Interviewer: What is the target?

Designer: A four-helix bundle protein from the Bacteroidota/Chlorobiota group, possibly one domain of a larger chain.

Interviewer: And the site?

Designer: A largely hydrophobic, helical face with a loop at one end. The structures and binding outcomes we discuss are all computed, not measured.

Interviewer: The target sequence is: MYGLTSQIKRAALSIPSNIAEGAGRQSRAEFIRFLYIALGSASELETQLELAYRLGFMEELHAFQIKMSYIKSMLSGLIKSLKS

The starting design, a 93-residue minibinder meeting the site mainly through its third and fourth helices, is: SRRRRARALLDRLRRRIRSGGSSSVPSDDERAELRALLDDDDDDPDSFSDAFLRALLESFEAFEQSPRFTPDAFELFVDILDAFLDLMDQLDD

What does D79G do to this binder?

Designer: It is computed to be favorable and becomes the baseline. The aspartate in helix 4 lies against the target's M74, which glycine only grazes. The pose shifts, bringing binder I80 against target I71 and binder F63 against target I19. Removing a charge beside a hydrophobic surface may let the helix settle better.

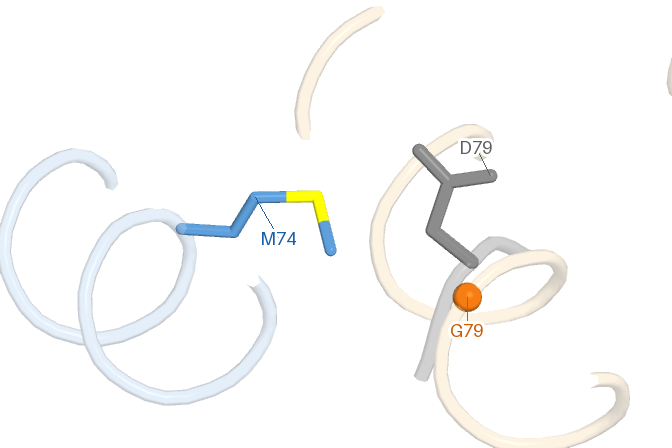
D79G beside target M74, with the old binder laid onto the new pose; the old side chain is gray, the new residue orange and the target blue. These views use one predicted model apiece and draw its polar contacts as dashes; some don't hold up in repeat predictions, and the text doesn't count them.

Interviewer: What about A51R+D86K?

Designer: The calculation disfavors it, so the baseline stays. In helix 4, D86 forms a salt bridge with target K67, and lysine replaces that with a meeting of like charges, a plausible cause. In helix 3, A51 grazes target L13 while arginine finds no lasting partner. Neither mutation is isolated.

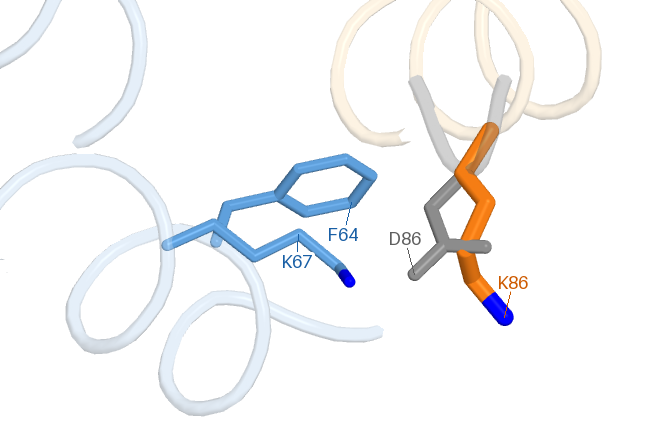
D86K with target F64 and K67.

Interviewer: And F84S+L91S?

Designer: That is computed to be strongly unfavorable, with no reliable placement of the binder. In the baseline, F84 has no persistent target contact and L91 just brushes target I8, so direct contacts explain little. Two serines may strip helix 4 of hydrophobic bulk that supports its fold or position.

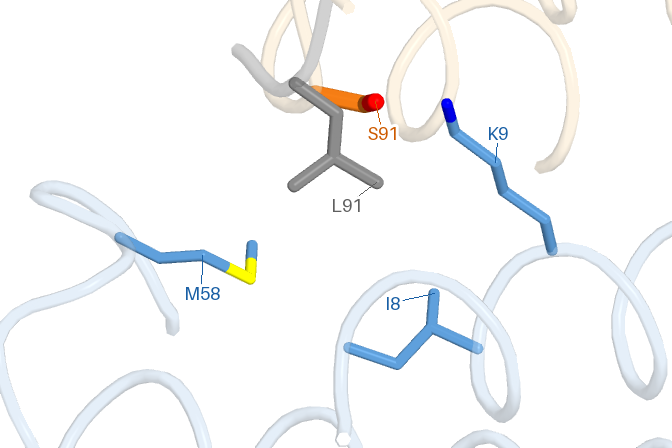
L91S laid onto the baseline pose, with target I8, K9 and M58.

Interviewer: How does L87I+Q90V fare?

Designer: It is disfavored by the calculation. Isoleucine keeps the leucine's contact with target F64 and adds L45 and L49. Valine also touches F64, but loses the glutamine's contact with target M58 and hydrogen bond to the target's E60 backbone. Those losses may matter, as may putting two beta-branched residues in a helix.

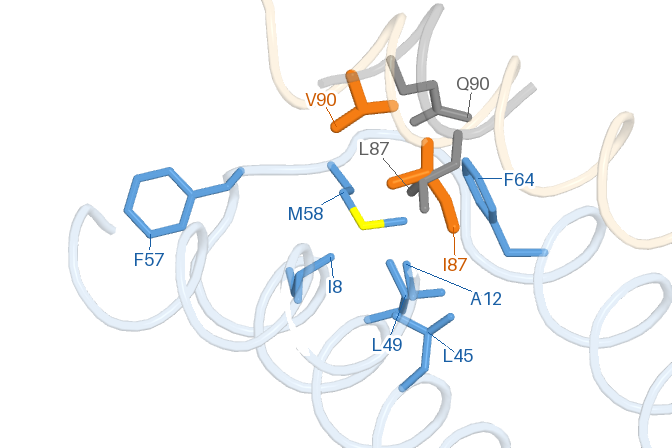
L87I+Q90V with target residues including L45, L49, M58 and F64.

Interviewer: What happens with L76E+L87Y+Q90Y?

Designer: The calculation strongly disfavors it and cannot dock the binder with confidence. Glutamate puts a charge where leucine rests on target M74 and L75, and both tyrosines replace residues touching target F64. Buried charge or crowding could be responsible.

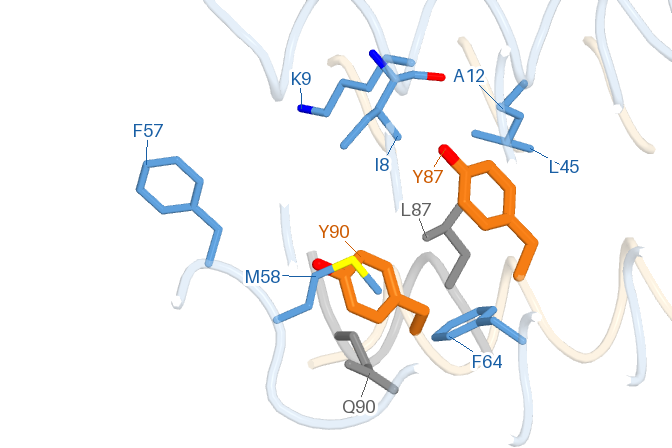
L87Y and Q90Y laid onto the baseline pose, with target residues including L45, M58 and F64.

Interviewer: What of S66V+R68Y, in the binder's loop between those helices?

Designer: The pair is computed to be unfavorable. Valine reaches target A23, where serine has no stable contact. Tyrosine keeps the arginine's contacts with target F31 and L82 and hydrogen-bonds to the backbone of target S27 and R28. But the pose shifts, and binder F52, L56 and S59 lose target A12, P16 and I19, respectively. The loop's gains seem to come at helix 3's expense.

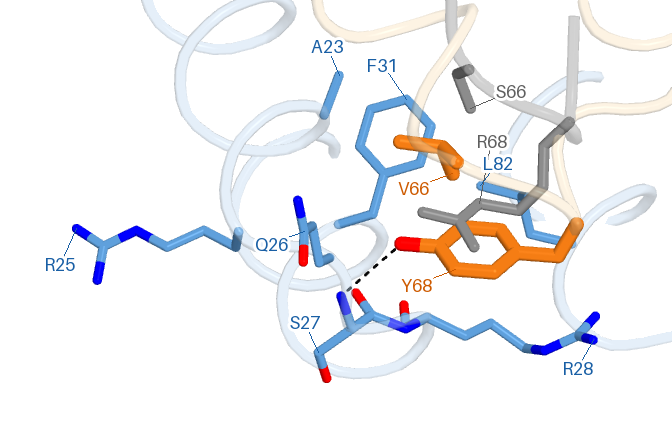
S66V+R68Y with target residues including A23, S27, R28, F31 and L82.

Interviewer: And L56V alone?

Designer: It is disfavored too. Either side chain touches target P16, but the pose moves and the F63 and I80 contacts gained with D79G disappear, though others form. The shorter, branched valine may seat helix 3 less well.

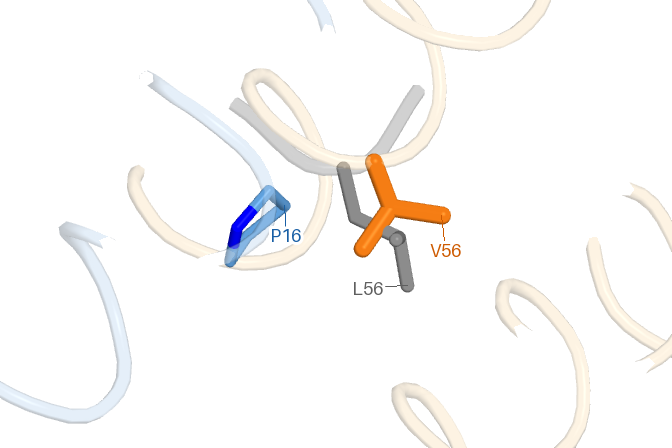
L56V with target P16.

Interviewer: How about S59A+F84L?

Designer: The calculation favors it, making it the new baseline. Alanine keeps the serine's contacts with target I19 and A20, without a hydroxyl against that nonpolar surface. As the pose shifts, leucine engages target I15, P16 and I71, whereas phenylalanine holds no consistent contact. Both look like better fits, but their contributions cannot be separated.

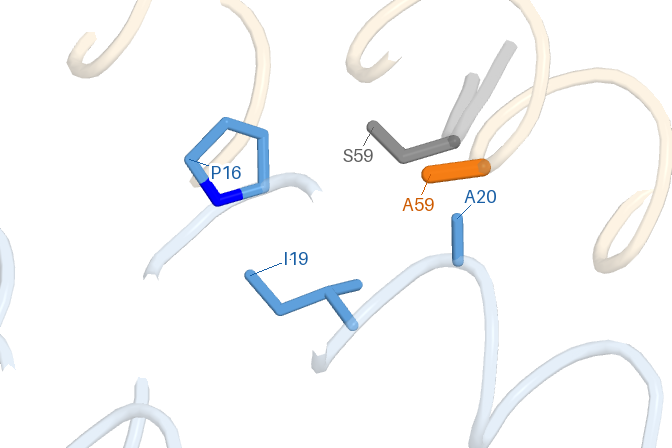
S59A with target P16, I19 and A20.

Interviewer: What does A55L+A59S+L84K do?

Designer: It is computed to be strongly unfavorable, leaving no trustworthy pose. Leucine adds bulk where alanine meets target P16, serine returns a hydroxyl to target I19 and A20, and lysine brings charge to target I15, P16 and I71. I suspect the lysine most, since serine at 59 is compatible with earlier poses.

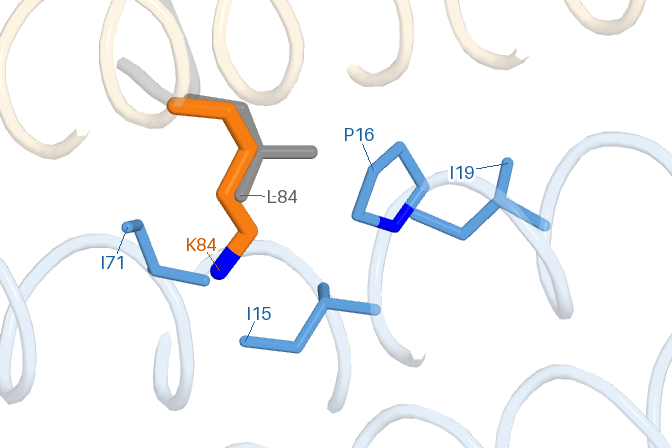
L84K laid onto the baseline pose, with target I15, P16, I19 and I71.

Interviewer: And E58V+L76Y?

Designer: That is computed to be about neutral, so it is not kept. Valine rests on target A20, which glutamate only skims. Tyrosine adds target M74 and S81 to the leucine's G77 and L78, while binder F69 loses target L82. Broader coverage brings no predicted gain.

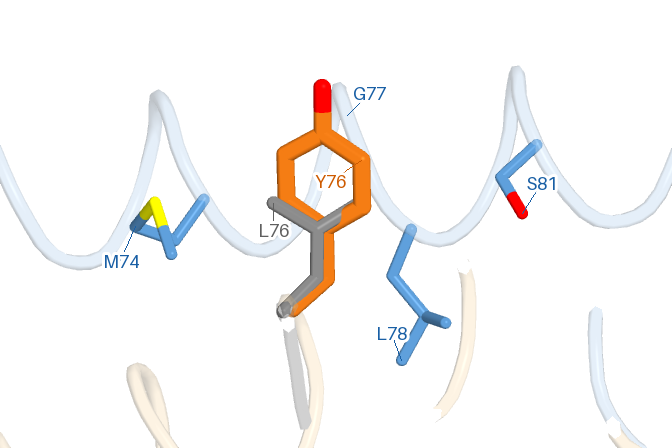
L76Y with target M74, G77, L78 and S81.

Interviewer: What about R68E?

Designer: The calculation is essentially indifferent, and the baseline stands. The loop arginine hydrogen-bonds to the target's R25 backbone. Glutamate instead makes a salt bridge and a backbone hydrogen bond with target R28. This may be an even trade of polar interactions.

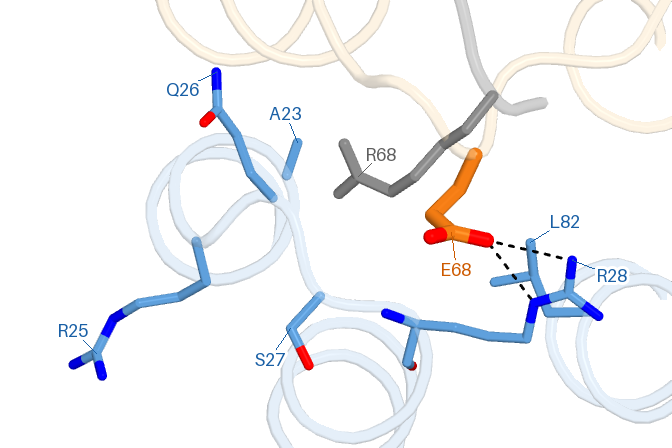
R68E with target residues including R25, S27 and R28.

Interviewer: How does F52Q+A59G+T70A come out?

Designer: It is strongly disfavored. F52 spans target A12, L13 and P16, but glutamine retains only L13. Glycine loses target I19 and scarcely reaches A20, while T70A removes a faint loop contact with target S81. The pose shifts, probably because helix 3 loses much of its nonpolar footing.

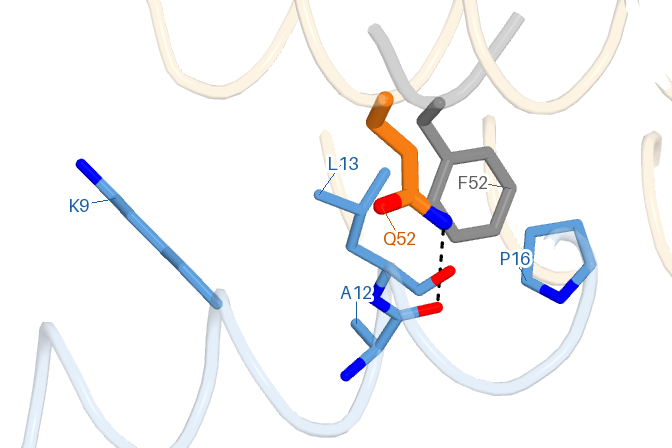
F52Q with target K9, A12, L13 and P16.

Interviewer: And R68E+F77M+Q90M?

Designer: This variant is computed to be favorable and becomes the baseline. Glutamate again trades the backbone bond for a salt bridge with target R28. M77 touches target I19, as phenylalanine does, and M90 extends the glutamine's contact with target F64 to A63 and K67. Since R68E alone is neutral, the gain probably involves one or both flexible, nonpolar methionines.

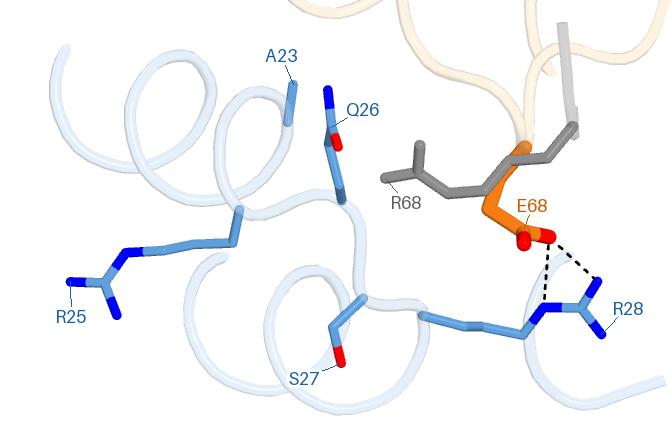
R68E with target A23, R25, Q26, S27 and R28.

Interviewer: What is the result for S22E+F52V+E68Q?

Designer: The calculation disfavors it. Binder position 22 stays clear of the target. Valine, like glutamine earlier at 52, keeps target L13 but loses A12 and P16. Q68 swaps the salt bridge for hydrogen bonds to target R28 and the Q26 backbone. Losing the aromatic ring is a plausible cause, though the lost charge could contribute.

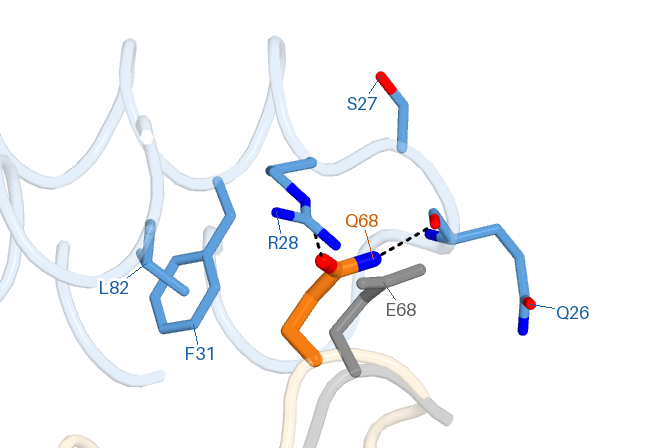
E68Q with target Q26, S27, R28, F31 and L82.

Interviewer: How about D72E+L76Y?

Designer: It is computed to make little difference and is set aside. The longer glutamate reaches target S81, and tyrosine adds target G77 and S81 to the leucine's M74 and L78. Further along helix 4, binder L84 and L87 lose target I71, perhaps offsetting that.

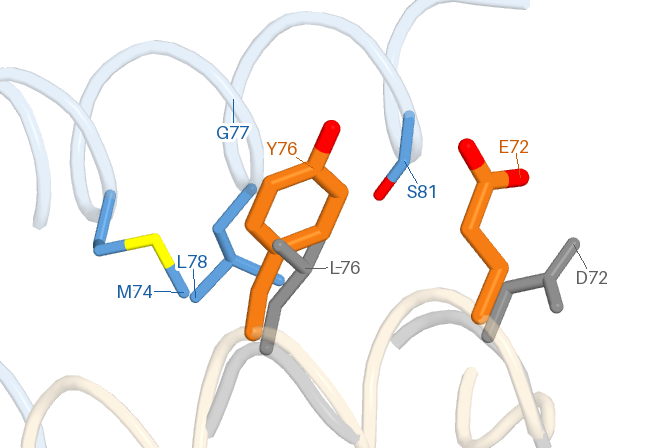
D72E+L76Y with target M74, G77, L78 and S81.

Interviewer: And A62H+L76Y?

Designer: The calculation neither favors nor disfavors it, so the baseline holds. Histidine in helix 3 keeps the alanine's contact with target A23, adds G24 and hydrogen-bonds to the target's A20 backbone. Tyrosine covers the same patch as before. Position 76 appears to accept the ring without benefiting.

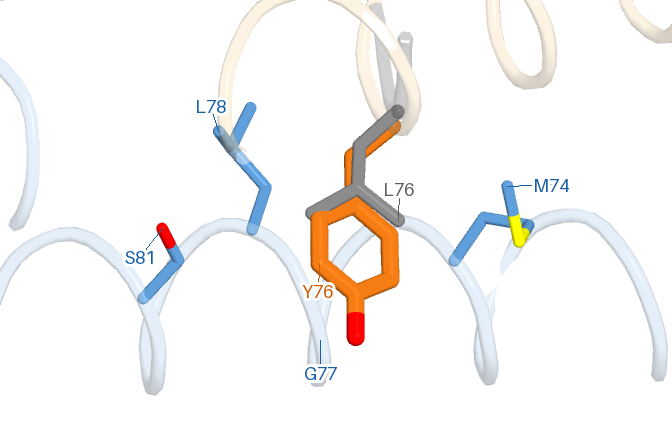
L76Y with target M74, G77, L78 and S81.

Interviewer: What does P67Q+M77V do?

Designer: It is computed to be roughly neutral and is not adopted. Glutamine loosens the loop proline's contact with target Q26, and valine touches target L78 instead of the methionine's I19. Position 77 seems to tolerate different hydrophobic shapes.

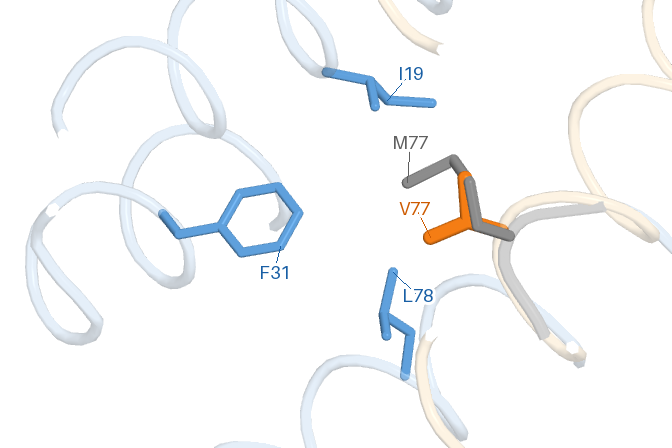
M77V with target I19, F31 and L78.

Interviewer: And A51R+E64I?

Designer: It is favored by the calculation and becomes the baseline. Arginine lies against target L13, as alanine does, and binder position 64 makes no sustained target contact either way, so contacts do not explain the gain. A51R also appears in the disfavored variant with D86K, so it cannot simply be credited.

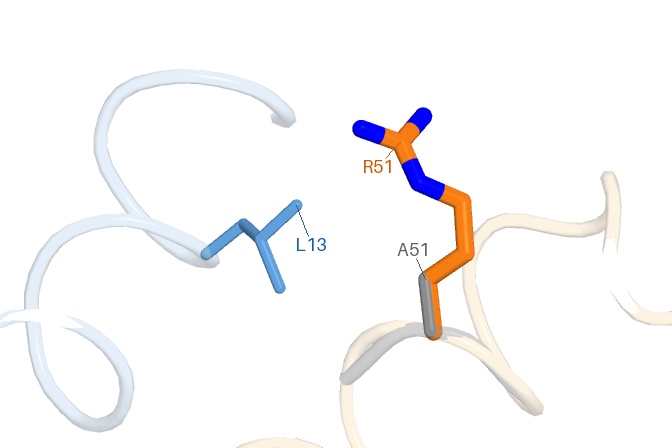
A51R with target L13.

Interviewer: Which design is best overall?

Designer: That one, carrying A51R+S59A+E64I+R68E+F77M+D79G+F84L+Q90M. It is computed to be far more favorable than the start, with a confidently predicted interface.

Its sequence is: SRRRRARALLDRLRRRIRSGGSSSVPSDDERAELRALLDDDDDDPDSFSDRFLRALLEAFEAFIQSPEFTPDAFELMVGILDALLDLMDMLDD

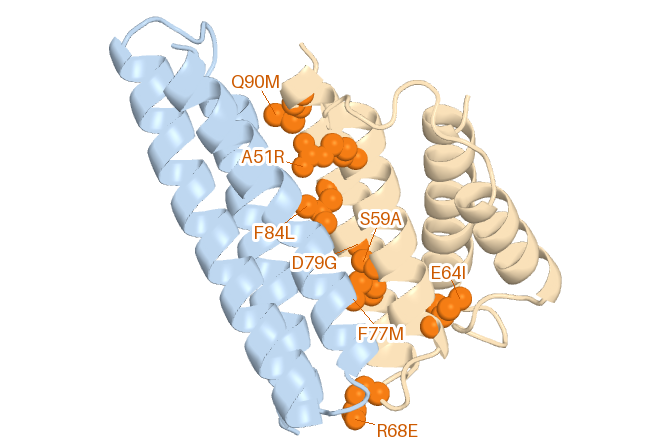
The final complex, with the target pale blue, the binder pale orange and side chains that differ from the start as orange spheres.

Interviewer: What does this target want from a binder?

Designer: The predictions favor two helices with well-fitted nonpolar faces. On binder helix 3, that means aromatic F48 and F52 over the target's K9 to P16 stretch, and small alanines at 55 and 59 against target P16, I19 and A20. Leucine is preferred to valine at 56.

On helix 4, they favor hydrophobic residues at 76 and 80 against target M74 and L78, glycine over aspartate at 79, and leucine at 84 against target I15 and P16. Binder L87, M90 and L91 surround target F64. Acidic residues at 86 and 68 complement target K67 and R28, although the latter pairing gives no predicted gain alone.

Much of this rests on combined mutations, but the predictions argue against charged or small polar residues on the hydrophobic face, losing the ring at 52, and a positive charge at 86. Extra contacts around the loop or position 76 are not in themselves expected to strengthen binding.